Scientist: The target is a bacterial MmcQ/YjbR family DNA-binding protein: MELEVDPEVVARLGAICAALPAVVEEDAWIGTRWRVRGRTFAHVLPIRDGRPPSYAQAAGVEGSAVVLTFRITEQERDLFTRLGPPYWAIRWGRDVGGLVLGDAPAAELDWTEIAELVTESYRLLAPKRLAAAVDFDPGAISGRMHR

The starting minibinder, 94 residues long, is: MRRRRGFETREERERFREFLRKALEKVREFAEAYKNNRDVRRMAEVTKELNRIMREYGLRGGFTPEQLLKLIKDAEDLGIPYSDIMDVVYDALR

Backbone model:
Amino acid sequence: MELEVDPEVVARLGAICAALPAVVEEDAWIGTRWRVRGRTFAHVLPIRDGRPPSYAQAAGVEGSAVVLTFRITEQERDLFTRLGPPYWAIRWGRDVGGLVLGDAPAAELDWTEIAELVTESYRLLAPKRLAAAVDFDPGAISGRMHR
Amino acid sequence: MRRRRGFETREERERFREFLRKALEKVREFAEAYKNNRDVRRMAEVTKELNRIMREYGLRGGFTPEQLLKLIKDAEDLGIPYSDIMDVVYDALR
């Protein structure tokens, strides 16, 4: 039996990502990815029987599990590494954070956290004009609430 | 702490490592040819060499240059090591 990503998880990620400007959803070599201007800011994929091995090792997955990846800063990589499962991080030319989604039903996942992670990844990668257009601007981004 | 390799014997692990070393050399040569003004002839040549290595190790199938380029670009974009890509390919095609 080969693990696949729950179509409802893909659809809900798709809805979150589609609310961001100029996003394209594509099949990746494994799983589904979302890109802005040719750069992937979110990717959902199955780890199958410990593969891909670098991701399985970083995630602490010995067998199979669905994972979400997104881009993070170097400082966030240190944080995700310290937090431990279900959080993880890896570096291969760039800093990638991850979240083990496991086999939980889509409704049980923390979609608020997932949306925040993928939106922040989008902000890291998108051109400044597109990133500035993102409607997610609580105090976490601007650093000030003046309204 | 446990490791997952998916290989039952030392001989199987050594065979995989040998495959990986040879295959990664070609993947890197392909990536360099692409970056070197998209040297299409070199890219096609290296793809044929990788496919020969894959056949030598008993793998079913092979790449077109377009397929290999997509995998390399996906790996670089997604932050996946080329070795992870080739591990998955080996497992899928052996």
């Amino acid at each position: 039996m080969e693990l696949e990503v729950d179509p409802e998880v893909v659809a809900r990620l798709g809805a979150i990502c589609a609310a961001l400007p100029a996003v394209v959803e594509e099949d990746a070599w494994i799983g589904t990815r979302w890109r802005v201007r040719g750069r992937t800011f979110a990717h959902v994929l199955p780890i199958r029987d410990g593969r891909p091995p670098s991701y399985a090792q970083a995630a602490g997955v010995e067998g199979s599990a669905v994972v979400l990846t997104f881009r993070i800063t170097e400082q966030e990589r240190d944080l995700f590494t310290r937090l431990g499962p279900p959080y993880w991080a890896i570096r291969w030319g760039r800093d990638v954070g991850g979240l083990v989604l496991g086999d939980a039903p889509a409704a049980e996942l923390d979609w608020t956290e997932i949306a925040e992670l993928v939106t922040e990844s989008y902000r890291l990668l998108a051109p400044k004009r597109l990133a500035a257009a993102v409607d997610f601007d609580p105090g976490a981004i601007s650093g000030r609430m003046h309204r | 702490m446990r490791r997952r390799r998916g290989f039952e014997t030392r001989e199987e692990r050594e065979r995989f490592r040998e495959f990986l070393r040879k295959a990664l050399e070609k993947v890197r040569e392909f990536a360099e040819a692409y970056k070197n003004n998209r040297d299409v002839r070199r890219m096609a040549e290296v793809t044929k060499e990788l496919n020969r290595i894959m056949r030598e190790y008993g793998l079913r199938g092979g790449f077109t240059p377009e397929q290999l380029l997509k995998l390399i670009k996906d790996a670089e974009d997604l932050g996946i090591p080329y070795s992870d890509i080739m591990d998955v390919v080996y497992d899928a095609l052996r």

Where do they meet?

Colleague: Mainly along the binder's third and fourth helices and their connecting loop, which face the target's Trp29, Arg33, Trp92 and the stretch from Arg51 to Tyr55. Every structure and outcome here is computed, with no measured affinity behind it.

Scientist: What happens to predicted affinity with Arg4Met+Ile80Ala+Asp84Gly+Asp91Thr?

Colleague: It falls sharply, leaving no reliable pose. Binder Ile80 originally rests against target Trp29 and Tyr55, while binder Asp84 hydrogen-bonds to the backbone and side chain of target Ser54. Shrinking both plausibly strips away that support.

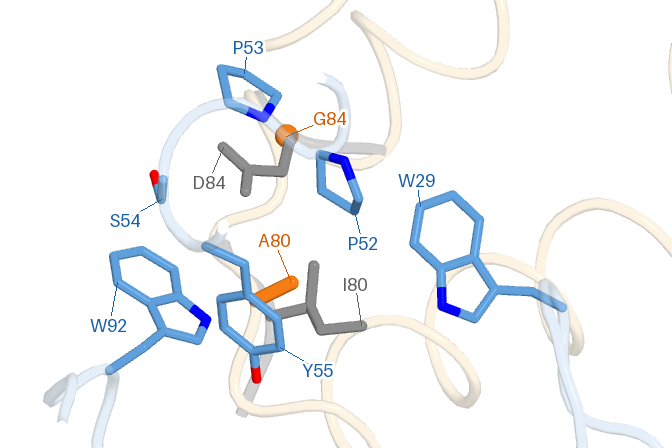
Asp84Gly+Ile80Ala laid onto the earlier pose near target Trp29, Ser54 and Tyr55, with old side chains gray, new ones orange and target residues blue. The close-ups each come from a single predicted structure, whose polar contacts are dashed; the text follows the consensus of the predictions, so the two can differ.

Scientist: Is Arg5Lys+Leu71Phe+Ile80Val+Asp84Tyr predicted to be favourable or unfavourable?

Colleague: Strongly unfavourable, with no dependable placement. The same two binder positions change, and a bulky tyrosine probably cannot reproduce aspartate's compact bonds to target Ser54. The starting design stays.

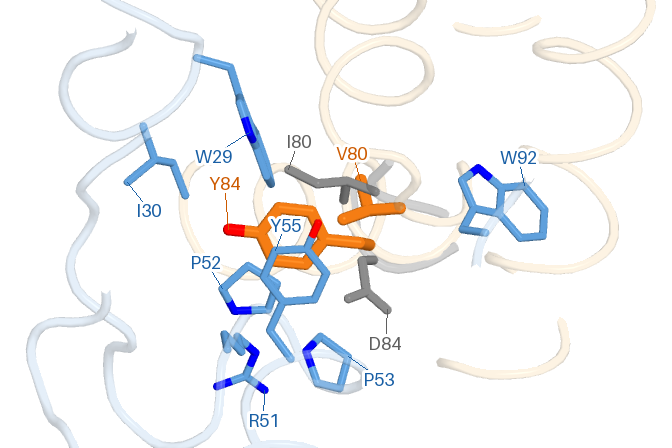
Asp84Tyr+Ile80Val laid onto the earlier pose near target Trp29, Pro53 and Tyr55.

Scientist: What's the verdict on Asp74Trp+Asp84Val+Asp87Val?

Colleague: Much weaker predicted binding, and no settled pose. Binder Asp74 and Asp87 normally form salt bridges with target Arg33 and Arg51, respectively. Hydrophobic replacements can supply neither these nor the bonds to target Ser54.

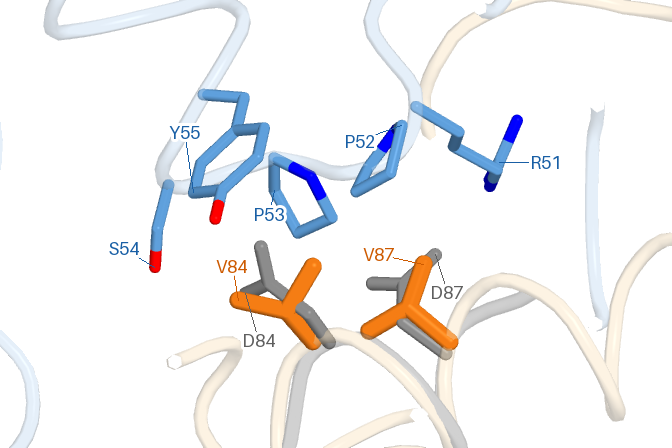
Asp84Val+Asp87Val laid onto the earlier pose near target Arg51 and Ser54.

Scientist: Does Arg5Val+Leu71Trp+Asp74Glu+Asp91Ala make the binder less effective?

Colleague: No, it is predicted to be more effective, and becomes the best design so far. Binder Glu74 keeps the salt bridge to target Arg33 and the hydrogen bond to the Trp29 backbone, while adding packing there. Binder Trp71 offers target Trp29 a broader surface than leucine. Binder Val5 now touches target Arg51, as does Ala91, which gives up a salt bridge. The credit can't be divided.

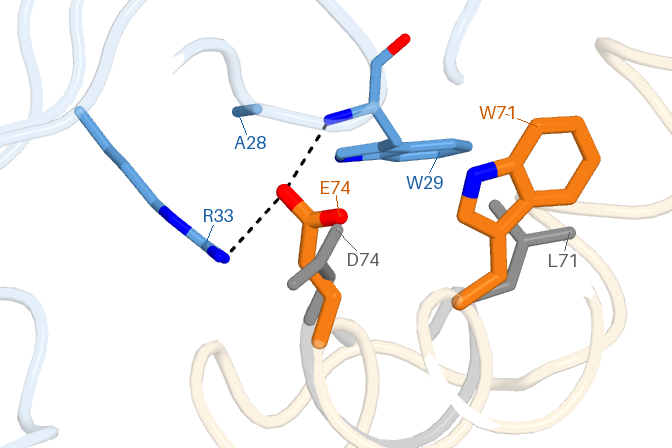
Asp74Glu+Leu71Trp beside target Ala28, Trp29 and Arg33.

Scientist: Is that design improved by Val5Arg+Phe7Arg+Gly79Ile+Asp84Leu?

Colleague: It appears not; predicted binding is far worse and the pose uncertain. Leucine's side chain cannot hydrogen-bond to target Ser54, and the new arginines may repel target Arg51.

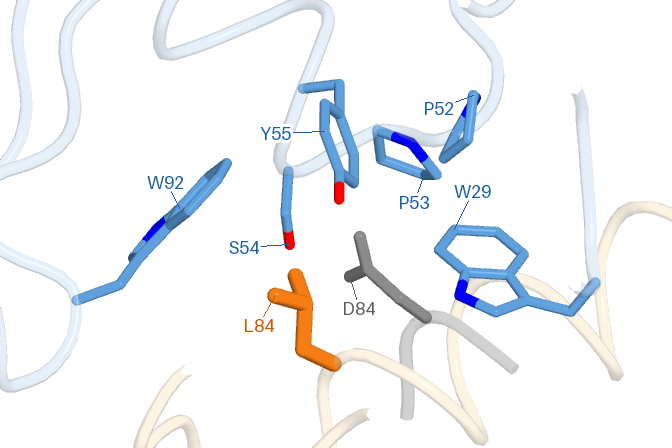
Asp84Leu near target Pro52, Pro53 and Ser54.

Scientist: Is it true that Leu78Asn+Asp87Arg+Val88Trp binds more poorly than the best design so far?

Colleague: Yes, far more poorly in the prediction, with no trustworthy pose. Binder Arg87 replaces an attraction to target Arg51 with a like charge. Asparagine may not reproduce leucine's packing against target Thr40 and His43, and tryptophan may crowd valine's spot beside target Trp29, Ile30 and Pro52.

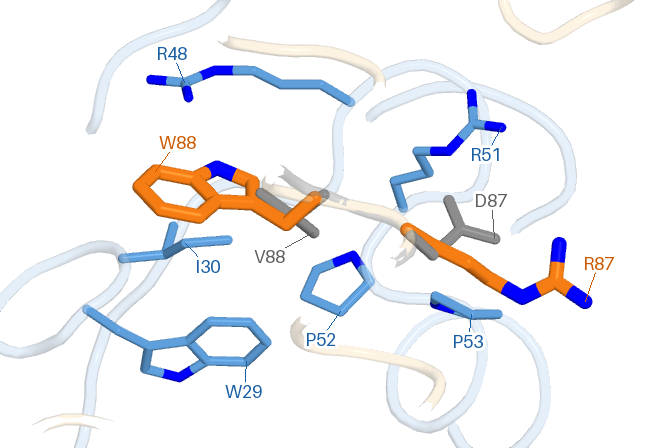
Val88Trp+Asp87Arg laid onto the earlier pose near target Trp29, Ile30 and Arg51.

Scientist: How does affinity respond to Arg4Lys+Glu74Asp+Gly79Phe?

Colleague: Predicted affinity rises greatly, making this the best design so far. Binder Gly79 only grazes the target, whereas phenylalanine lies against target Trp92 and Arg94, a likely source of the gain, though no swap is isolated. Binder Asp74 keeps glutamate's hydrogen bond and salt bridge, and Lys4 makes no lasting contact. Binder Lys70 also gains a hydrogen bond to the backbone of target Asp27.

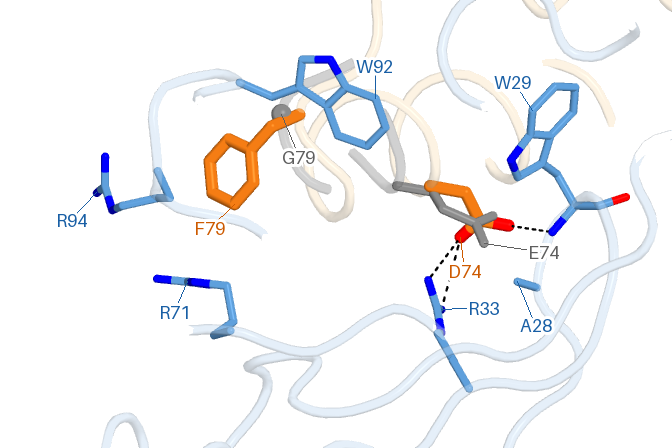
Glu74Asp+Gly79Phe near target Trp29, Arg33, Trp92 and Arg94.

Scientist: Is Leu69Glu+Phe79Ile+Pro81Gly+Asp84Tyr favourable or unfavourable?

Colleague: Very unfavourable for predicted binding, with no convincing pose. The binder gives up both its ring against target Trp92 and its aspartate at target Ser54. Glycine for proline may also loosen its loop.

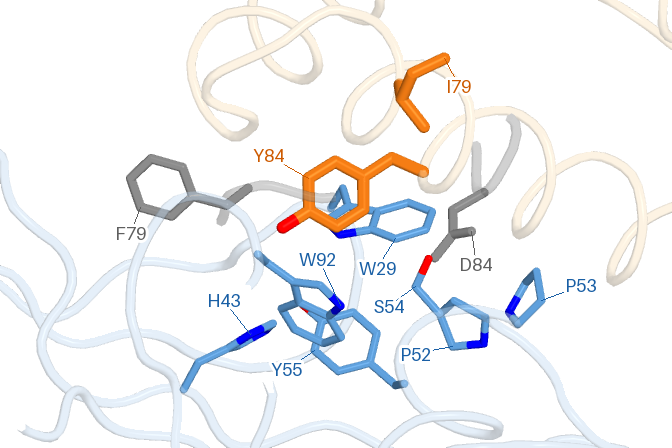
Asp84Tyr+Phe79Ile laid onto the earlier pose near target Ser54 and Trp92.

Scientist: And the verdict on Lys70Tyr+Asp74Gly+Asp87Ser?

Colleague: Much weaker predicted binding, although a pose survives. Binder Tyr70 still bonds to target Asp27, but Gly74 and Ser87 only brush the target, losing the salt bridges to its Arg33 and Arg51. Binder Asp77 also loses its bridges to target Arg33 and Arg35. That suggests charge pairing matters even with binder Asp84 intact.

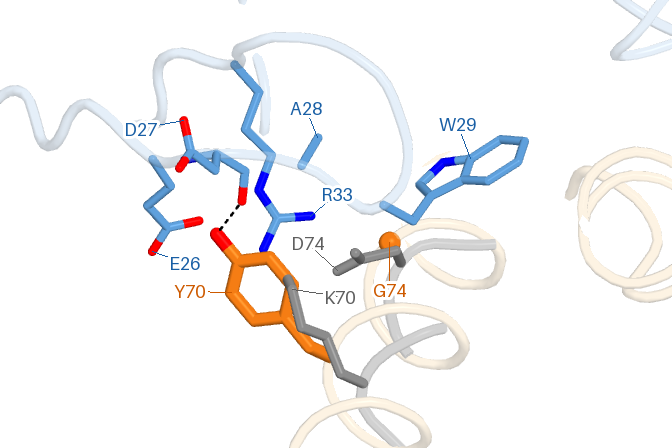
Lys70Tyr+Asp74Gly near target Asp27, Trp29 and Arg33.

Scientist: Does Leu78Lys+Asp87Gln+Val88Ile render the binder less effective?

Colleague: Yes, far less by prediction, and it cannot be placed reliably. Glutamine lacks the charge to pair with target Arg51, and lysine would bring a positive charge into a packing site near target Arg33.

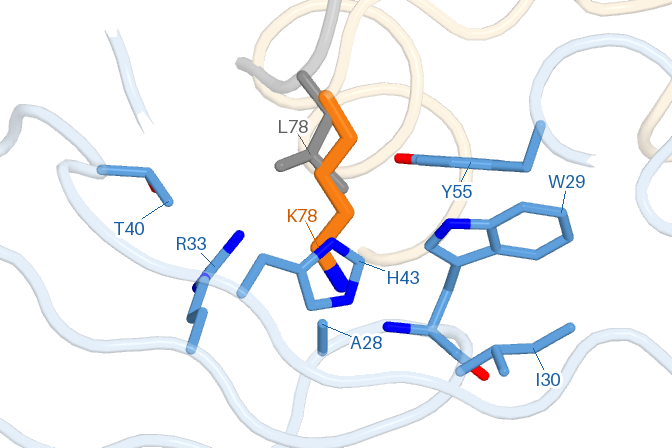
Leu78Lys laid onto the earlier pose near target Arg33, Thr40 and His43.

Scientist: Does Phe79Met+Asp84Gln+Asp87Tyr improve it?

Colleague: Apparently not; modelled binding worsens greatly and the pose is unresolved. Glutamine can hydrogen-bond, but may be too long for target Ser54. The ring against target Trp92 and the charge facing target Arg51 also go.

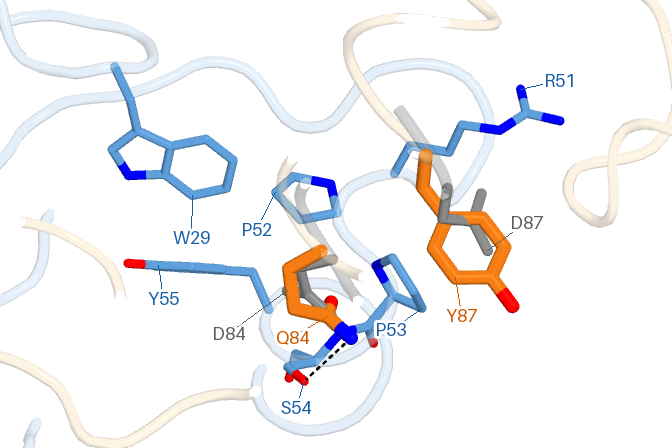
Asp84Gln+Asp87Tyr near target Arg51, Pro53 and Ser54.

Scientist: Would I be right that Trp71Ile+Leu78Tyr+Ile85Leu binds more poorly?

Colleague: Yes, predicted binding is much poorer, without a firm pose, though every acid remains. Binder Trp71 and Ile85 both lean on target Trp29, so reshaping them may spoil that fit. Tyrosine's hydroxyl may also sit badly by target Thr40 and His43.

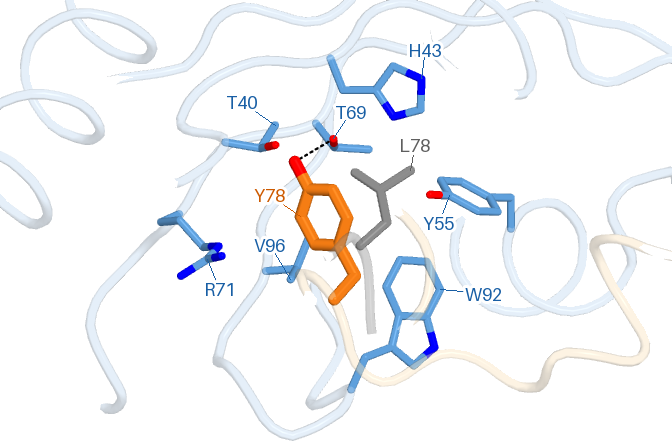
Leu78Tyr near target Thr40, His43 and Tyr55.

Scientist: What happens to affinity with Asp74Asn+Asp77Glu+Phe79Gln+Asp84Ser?

Colleague: It is predicted to drop steeply, with no clear pose. Asparagine cannot form a salt bridge to target Arg33, and serine may not reach target Ser54. The longer acid at binder position 77 could disturb its bond to target Thr40, while the ring at 79 is lost.

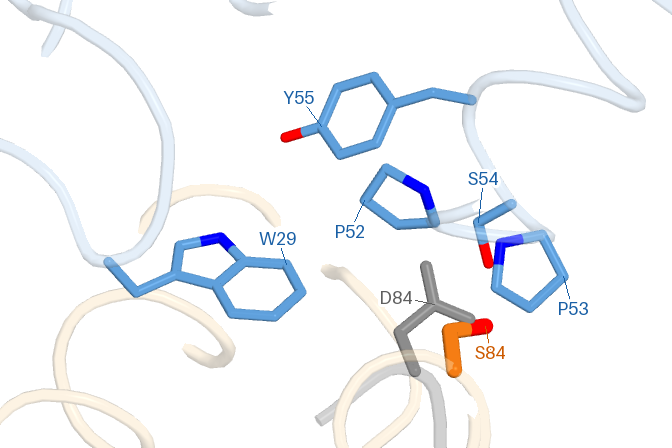
Asp84Ser laid onto the earlier pose near target Pro53, Ser54 and Tyr55.

Scientist: Favourable or unfavourable for Trp71Leu+Phe79Gly+Asp87His+Val88Asn?

Colleague: Strongly unfavourable in the prediction, which shows a thinner interface. Binder Leu71 no longer holds target Trp29, and Gly79 only skims target Trp92. Binder His87 still touches target Pro53 but lacks the Arg51 bridge, while binder Asn88 keeps target Trp29 and loses Ile30 and Pro52.

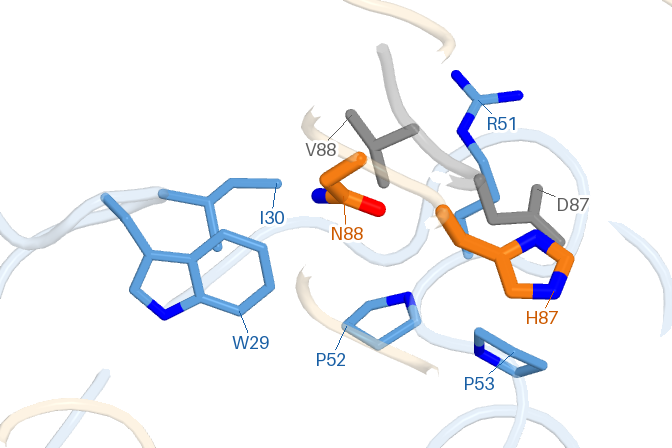
Val88Asn+Asp87His near target Trp29, Arg51 and Pro53.

Scientist: What's the verdict on Arg17Glu+Glu76Asp+Leu78Phe+Val88Thr?

Colleague: Stronger predicted binding, so these swaps stay. Binder Phe78 keeps leucine's contacts with target Thr40 and His43 and adds Ala28, Trp29 and Arg33. That wider packing plausibly outweighs binder Thr88 losing target Ile30 and Pro52, and binder Asp77 losing its bridge to target Arg35. Binder positions 17 and 76 make no steady contact before or after.

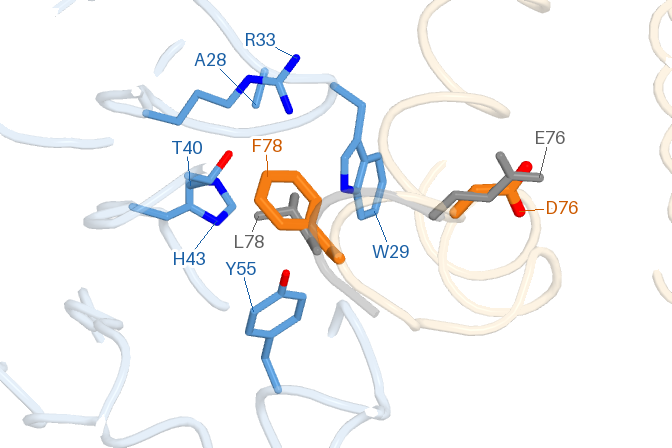
Leu78Phe+Glu76Asp near target Trp29, Arg33, Thr40 and His43.

Scientist: Which design is best overall?

Colleague: That one, combining rounds four, seven and fifteen. It has a confidently modelled interface and far better predicted binding than the start: MRRKVGFETREERERFEEFLRKALEKVREFAEAYKNNRDVRRMAEVTKELNRIMREYGLRGGFTPEQLLKWIKDADDFFIPYSDIMDTVYAALR

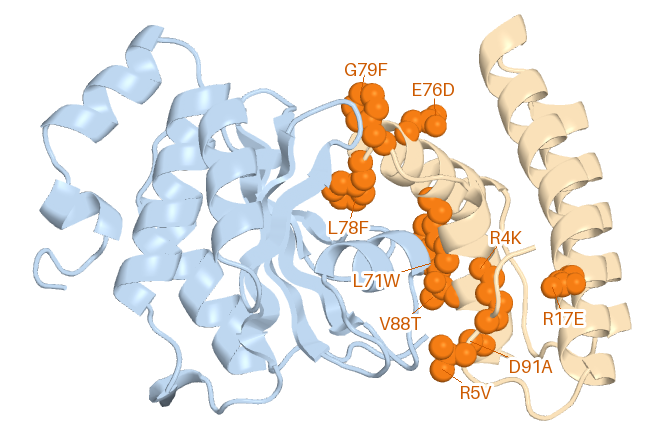
The whole final complex, target pale blue and binder pale orange, with side chains that differ from the start as orange spheres.

Scientist: So what does this target want from a binder?

Colleague: The predictions favour acids at binder positions 74 and 77 facing target Arg33, an aspartate at 87 facing target Arg51, and Asp84 bonded to target Ser54. Every variant replacing binder Asp84 or Asp87 fares far worse, though always alongside other swaps.

They also favour aromatic packing: binder Trp71 on target Trp29, binder Phe78 between target Trp29 and His43, and binder Phe79 on target Trp92 and Arg94. Binder Ile80, Ile85 and a small branched residue at 88 complete the cover over target Trp29. Avoid neutralising those acids, adding positive charge near the target's arginines, or trading those rings for smaller or polar side chains.